The target was a LAGLIDADG homing endonuclease from Bacillaceae.

Target sequence: MYTLAQALEKRGFLIKQEEDYIVFSHGNTPEERYQLEELLIDLNIPVQWEENKIYEQEPLIKSEKLEKLIWYPARNHEAGGGNGWYSWRYFSRREHGPKINTFVLETGVALLTKALSTAGIVTISSCDGHGKRAPLIAFSGKHNAAWFQLIFQQQFHDTVFNYKWYLKNTDMDTIDFTAKKIDVDWDLEKILEDTLQIARYLLQESSNLSETKRKLFRSNYKTRRKMVKEMIFEELFRWMEERYKSLEFDLNI

Starting minibinder: NYIFDLLRFDDDDDDNEKKFREAVEYLDDLIDELSESPDNSPSLIRLIIEIAEELSWYWFFYND

Modelled complex:
Amino acid sequence: MYTLAQALEKRGFLIKQEEDYIVFSHGNTPEERYQLEELLIDLNIPVQWEENKIYEQEPLIKSEKLEKLIWYPARNHEAGGGNGWYSWRYFSRREHGPKINTFVLETGVALLTKALSTAGIVTISSCDGHGKRAPLIAFSGKHNAAWFQLIFQQQFHDTVFNYKWYLKNTDMDTIDFTAKKIDVDWDLEKILEDTLQIARYLLQESSNLSETKRKLFRSNYKTRRKMVKEMIFEELFRWMEERYKSLEFDLNI
Amino acid sequence: NYIFDLLRFDDDDDDNEKKFREAVEYLDDLIDELSESPDNSPSLIRLIIEIAEELSWYWFFYND
């Protein structure tokens, strides 16, 4: 039995449950706020909106409605099998950062994709595998992939997941976060369990992770880009790892 | 080569924000073109990936 907040989170919306209302975060795009309002009406889930606050008007929401919300399909599915390439419209806006409309993201990876953006890690496309294939999130460049790999190894090395998650070079010269089966076949609920666990950590630590990235890597752009762009992924990862260890030593972490 | 002129960010260039926004608009136009093309043009996909990578390098080091 899910609450409305739990269903929204599972579908990938950036929200926070307060005592009497749900906060719809400014980390979501302006367009999806109205798209969500329309969807809740279509599902007969009565709510009252006051700016970015959602007040539930129904004390017990039927689980069938919440399941339809959780598994609501990505809108680009119909235009050619789900174009997974994100619009960058809001990426250029200073106060918004790299925002991605939840409605173009598939449930199994939606919150993780938005959590990566919130933590300052840029991705370009994603797919949850539709219960038939390995899920994937494609990073924009090896530097985002390397930074995420450092975070992932440090935080999750002892974590038991349903699947084995790893970074993979592709034929299109992207690096993807993806999975291999261990004991169970592809199951979108199990994929979602794994991606939610990672996403929740990233969201909880997003300000700290973004600040740490800036402290470690912000520098003279022209020189730094020239130096690191020539590195292969493994060299770049080791370079980031050494800089991170240096910061921990200086801060006695 | 117009887009790659936009992607030449400089540490002391006051125009970087404008260049960034123009490059983002260019990238969005290419993504729209890809979604309208049933052939999944590999050269268009590689161009999109390259531009996105350059924008994300700039963001990685010098986000505003």

Every structure and change in binding described here was computed, and none was measured.

## Step 1: positions 31, 49 and 54

Substituting I to Q at position 31, I to F at position 49 and E to D at position 54 of the binder: a predicted impairment. F49 reached further, to target I124 and A138, but binder A52 and S56 lost hydrogen bonds to target S140, suggesting that the ring displaced the helix. Q31 gained a hydrogen bond to the target backbone, while the shorter D54 lost the salt bridge to target R225. The starting design remained the incumbent.

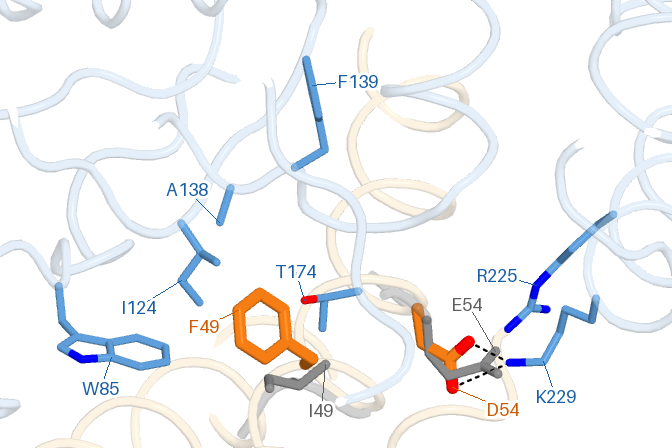
I to F at position 49 and E to D at position 54, with old side chains gray, new ones orange and target residues, including W85, I124 and K229, blue. Only one of the repeated predictions is pictured each time, with dashes for its possible hydrogen bonds; some don't hold up in repeat predictions, and the text doesn't count them.

## Step 2: positions 11 and 55

Put simply, D to N at position 11 and L to H at position 55 made the binder stick far less tightly in the prediction. No reliable bound structure emerged. Binder D11 had only grazed target K222, whereas L55 had rested on target W88, so polar histidine at that hydrophobic contact was the likelier cause.

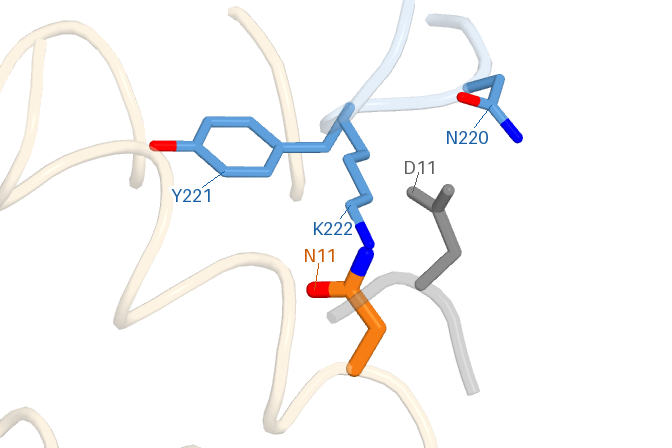
D to N at position 11, overlaid on the earlier pose, near target N220, Y221 and K222.

## Step 3: positions 17 and 56

As a result of E to S at position 17 and S to K at position 56, much predicted affinity was lost, and the binder could not be placed with confidence. Its E17 had formed a salt bridge with target R94. Its small S56 had fitted against target V122 and hydrogen-bonded to S140 and H143, where lysine probably lacked room.

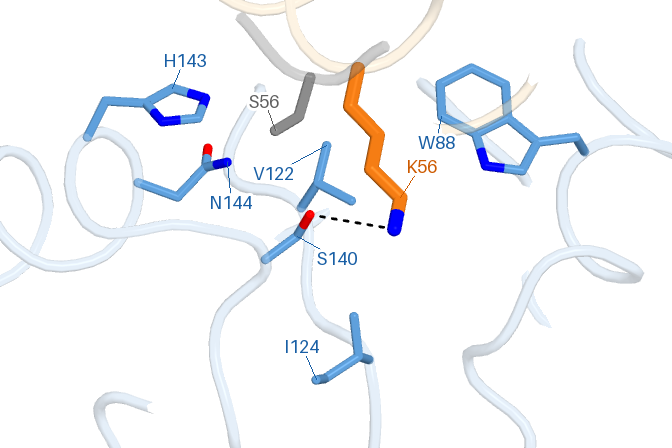
S to K at position 56, among target V122, S140 and H143.

## Step 4: positions 46, 62 and 64

R to T at position 46, Y to F at position 62 and D to N at position 64: a computed setback. F62 kept the contact with target Y221, though neighbouring binder F61 lost it, and positions 46 and 64 had scarcely engaged the target. Other contacts formed, leaving no clear explanation.

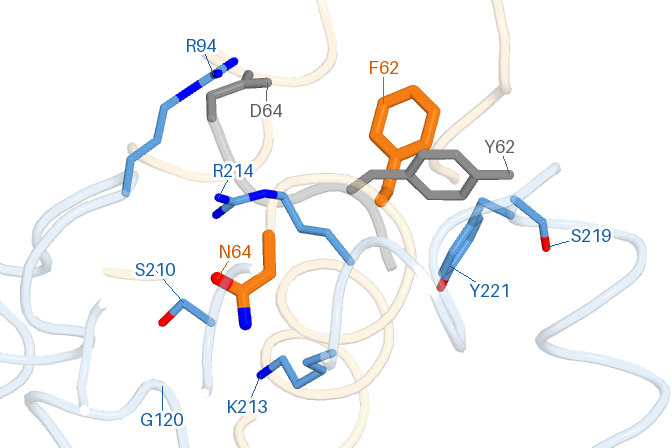
Y to F at position 62 and D to N at position 64, with target R94, K213 and Y221.

## Step 5: positions 35, 40 and 45

Together, S to N at position 35, N to R at position 40 and I to Q at position 45 made the modelled binder hold on more tightly. The long R40 reached the backbone of target N83, Q45 preserved the packing on target W85 and M172, and N35 made only light contact. Binder D10 also paired with target K222, and binder I31 settled against target Y86. Any of these could have helped, and all three substitutions were carried forward.

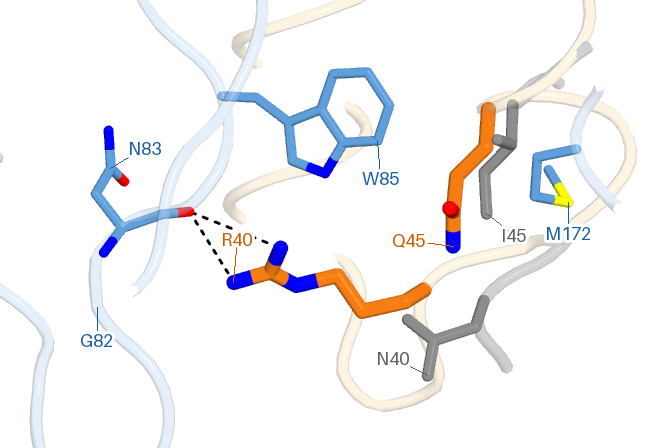
I to Q at position 45 and N to R at position 40, beside target N83, W85 and M172.

## Step 6: positions 40, 54 and 64

With R to E at position 40, E to K at position 54 and D to F at position 64, predicted affinity was gained. Local contacts did not explain it: the substitutions gave up bonds to target N83, R225, K229 and R94. The benefit may have been indirect, since binder D11 now paired with target R225 and binder F61 bonded backbone to backbone with target S219. This became the incumbent.

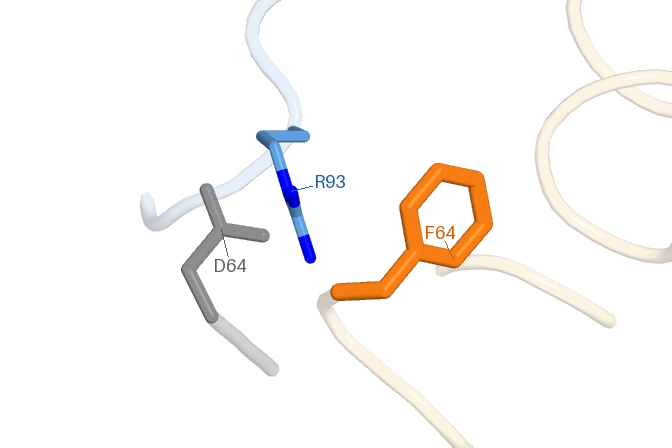
D to F at position 64 near target R93, with the old binder overlaid on the new pose.

## Step 7: positions 49, 52 and 55

I to W at position 49, A to L at position 52 and L to W at position 55: a severe predicted impairment, with no dependable complex. The original residues had lain against target W85, W88 and I124. Enlarging them all at once probably overfilled that face of the helix.

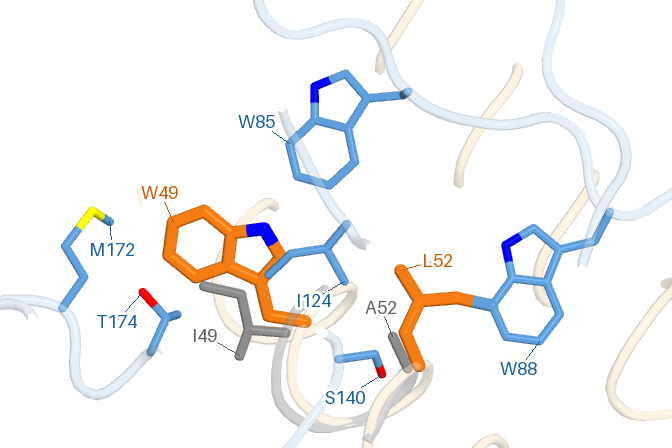
I to W at position 49 and A to L at position 52, with target W85, W88 and I124.

## Step 8: positions 17 and 64

In short, E to N at position 17 and F to W at position 64 left the binder predicted to stick about as before. N17 replaced a salt bridge to target R93 with a hydrogen bond, while the larger W64 lay against target R93 and R218. Gains and losses may have cancelled, and neither substitution was kept.

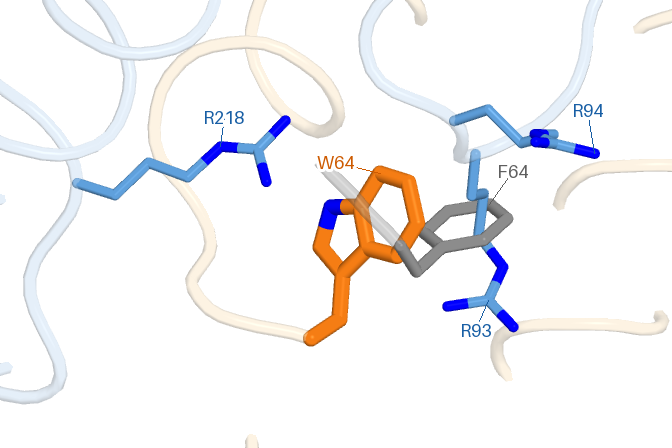
F to W at position 64 near target R93, R94 and R218, with the old binder overlaid on the new pose.

## Step 9: positions 11, 49 and 61

Following D to N at position 11, I to A at position 49 and F to K at position 61, computed affinity fell sharply. Neutral N11 lost the salt bridge to target R225, and A49 hardly reached the target patch around W85 and I124. K61 gave up packing on target R225, V228 and K229, a basic surface likely to repel lysine. Each loss plausibly contributed.

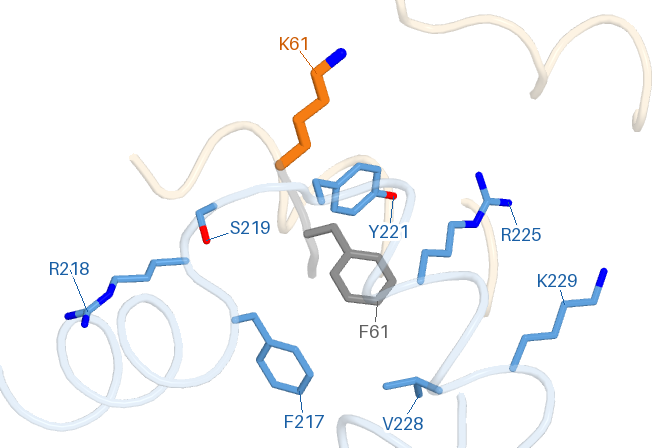
F to K at position 61, with target Y221, R225, V228 and K229.

## Step 10: positions 34 and 40

L to E at position 34 and E to A at position 40: a predicted wash. E34 loosened the contact with target W85, and A40 shed only glancing contacts, suggesting that both positions were peripheral. The incumbent stood.

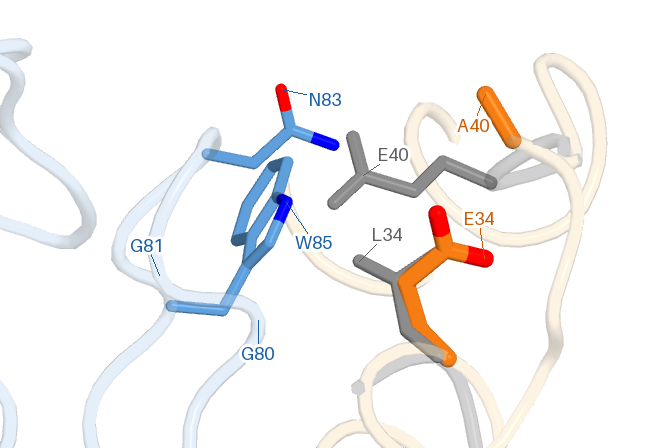
E to A at position 40 and L to E at position 34, near target N83 and W85.

## Step 11: positions 57 and 62

Put simply, W to M at position 57 and Y to T at position 62 tightened predicted binding. M57 kept target H143 and V228 while trading K142 and K229 for Y221 and R225. Binder T62 and F9 also met target Y221, and binder D11 exchanged its salt bridge for a hydrogen bond to target N220. The smaller side chains may have let the binder close around that target loop, and both were carried forward.

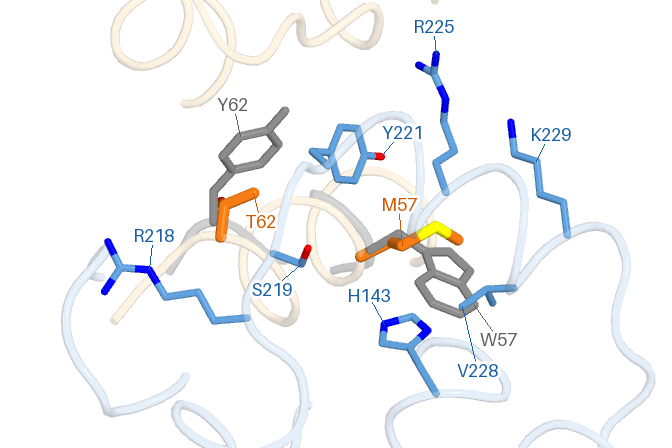
W to M at position 57 and Y to T at position 62, with target H143, Y221, R225 and V228.

## Step 12: positions 17, 52 and 63

As a result of E to L at position 17, A to E at position 52 and N to F at position 63, expected affinity dropped steeply, and no credible binding arrangement remained. L17 could not keep the salt bridge to target R93, and E52 probably buried a charge beside target W88. Binder N63 had made little contact.

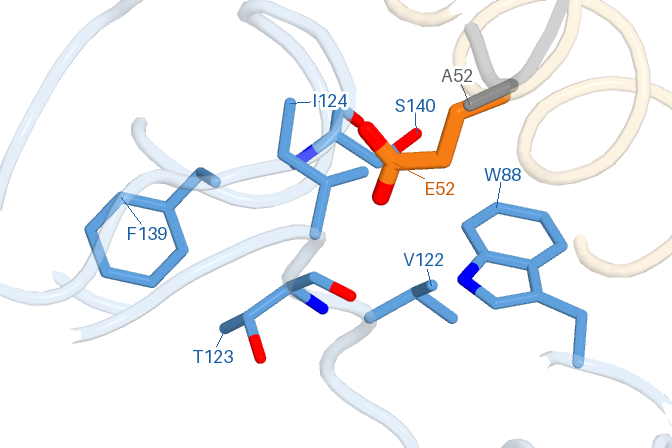
A to E at position 52, overlaid on the earlier pose, among target W88, I124 and S140.

## Step 13: positions 52 and 58

A to S at position 52 and Y to F at position 58: little predicted change. S52 kept alanine's contacts and added a hydrogen bond to target S140, perhaps only repaying the cost of burying a hydroxyl. F58 met target Y221 as tyrosine had. Neither was adopted.

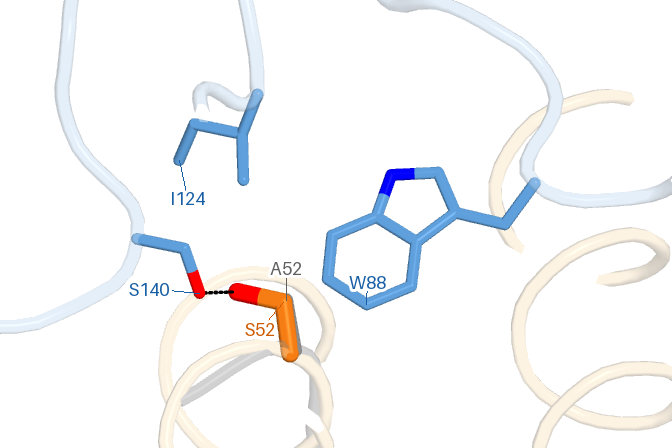
A to S at position 52, beside target W88, I124 and S140.

## Step 14: positions 9, 21 and 42

Together, F to V at position 9, R to S at position 21 and P to E at position 42 made the modelled binder stick less tightly. The shorter V9 and S21 no longer reached target Y221 and the backbone of target F91, respectively. New packing between binder E42 and target M172 apparently did not compensate.

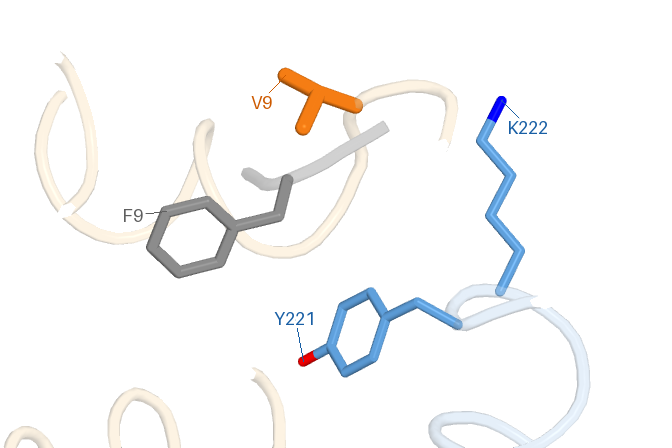
F to V at position 9, near target Y221 and K222.

## Step 15: positions 48, 53 and 60

Through I to T at position 48, E to G at position 53 and F to M at position 60, predicted affinity was lost. T48 still touched target W85, but M60 lacked phenylalanine's contacts with target N144 and M240, and G53 no longer rested on target G141. An underfilled pocket and glycine's tendency to weaken helices were both plausible causes.

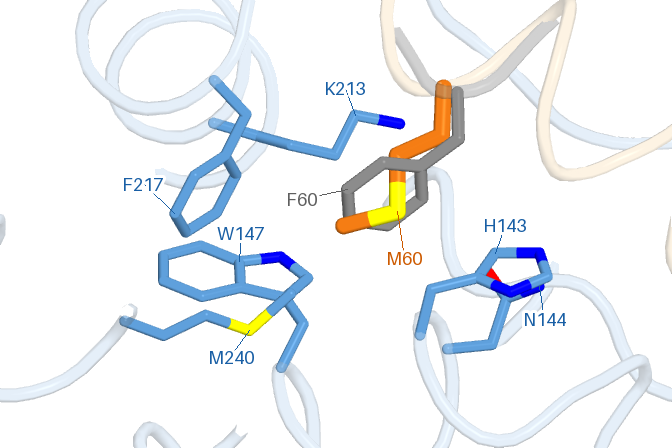
F to M at position 60, among target H143, W147, F217 and M240.

## Step 16: positions 45, 46 and 52

Q to M at position 45, R to K at position 46 and A to L at position 52: a predicted impairment. M45 stayed on target W85, but K46 lost arginine's hold on target D171 and M172. L52 added contact with target I124, while binder N35 and W59 lost hydrogen bonds to the target backbone, possibly through crowding. The complex survived, so leucine alone probably did not explain step 7.

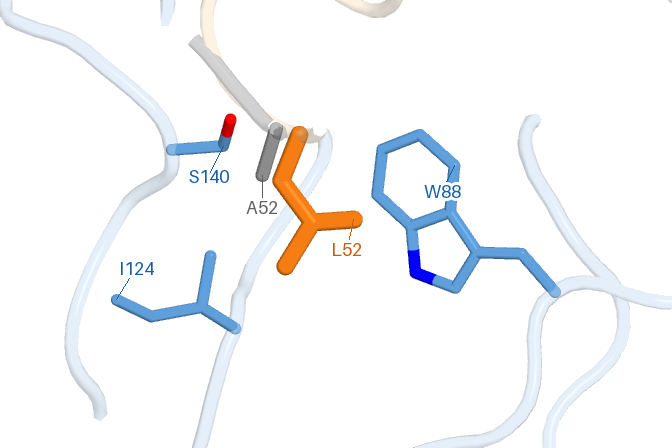
A to L at position 52, with target W88, I124 and S140.

## The resulting design

The best design was the incumbent from step 11, predicted to bind far better than the start. It carried N35, E40, Q45, K54, M57, T62 and F64.

Final sequence: NYIFDLLRFDDDDDDNEKKFREAVEYLDDLIDELNESPDESPSLQRLIIEIAEKLSMYWFFTNF

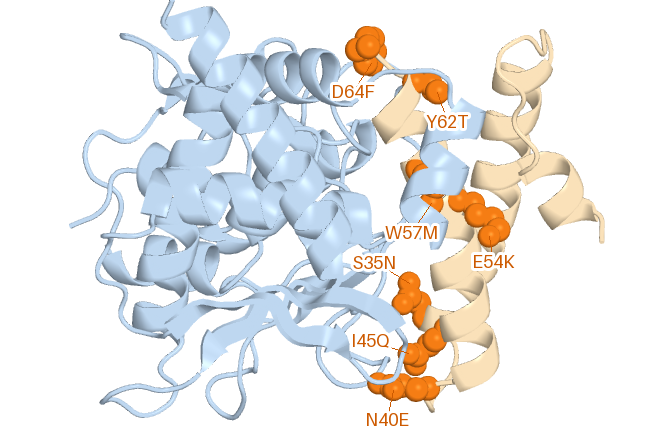
The final complex, with the target pale blue, the binder pale orange and side chains that differ from the start as orange spheres.

## What the predictions favored

The predictions favored a closely fitted third helix. Medium-sized aliphatic residues at binder positions 48, 49 and 55 covered target W85 and W88, supported by V24, L27 and I31 from the binder's second helix. Position 52 suited alanine or serine, and position 56 a small hydrogen-bonding residue facing target S140 and H143. Binder F60 and F61 supplied aromatic packing around target F217. Binder W59 and D28 were also well engaged, but never varied.

Around target Y221, the preferred binder combination was aromatic F9, flexible M57 and small T62, with D11 bonding to the same target loop. Binder arginines 21 and 46 reached the target backbone elsewhere, while positions 34, 40 and 64 appeared tolerant and the salt bridges from position 54 dispensable.

The predictions disfavored added bulk across positions 49, 52 and 55, charge at 52, 56 or 61, histidine at 55, and trimming the side chains at 9, 49 or 60. Because every step combined substitutions, each of these preferences remained an inference.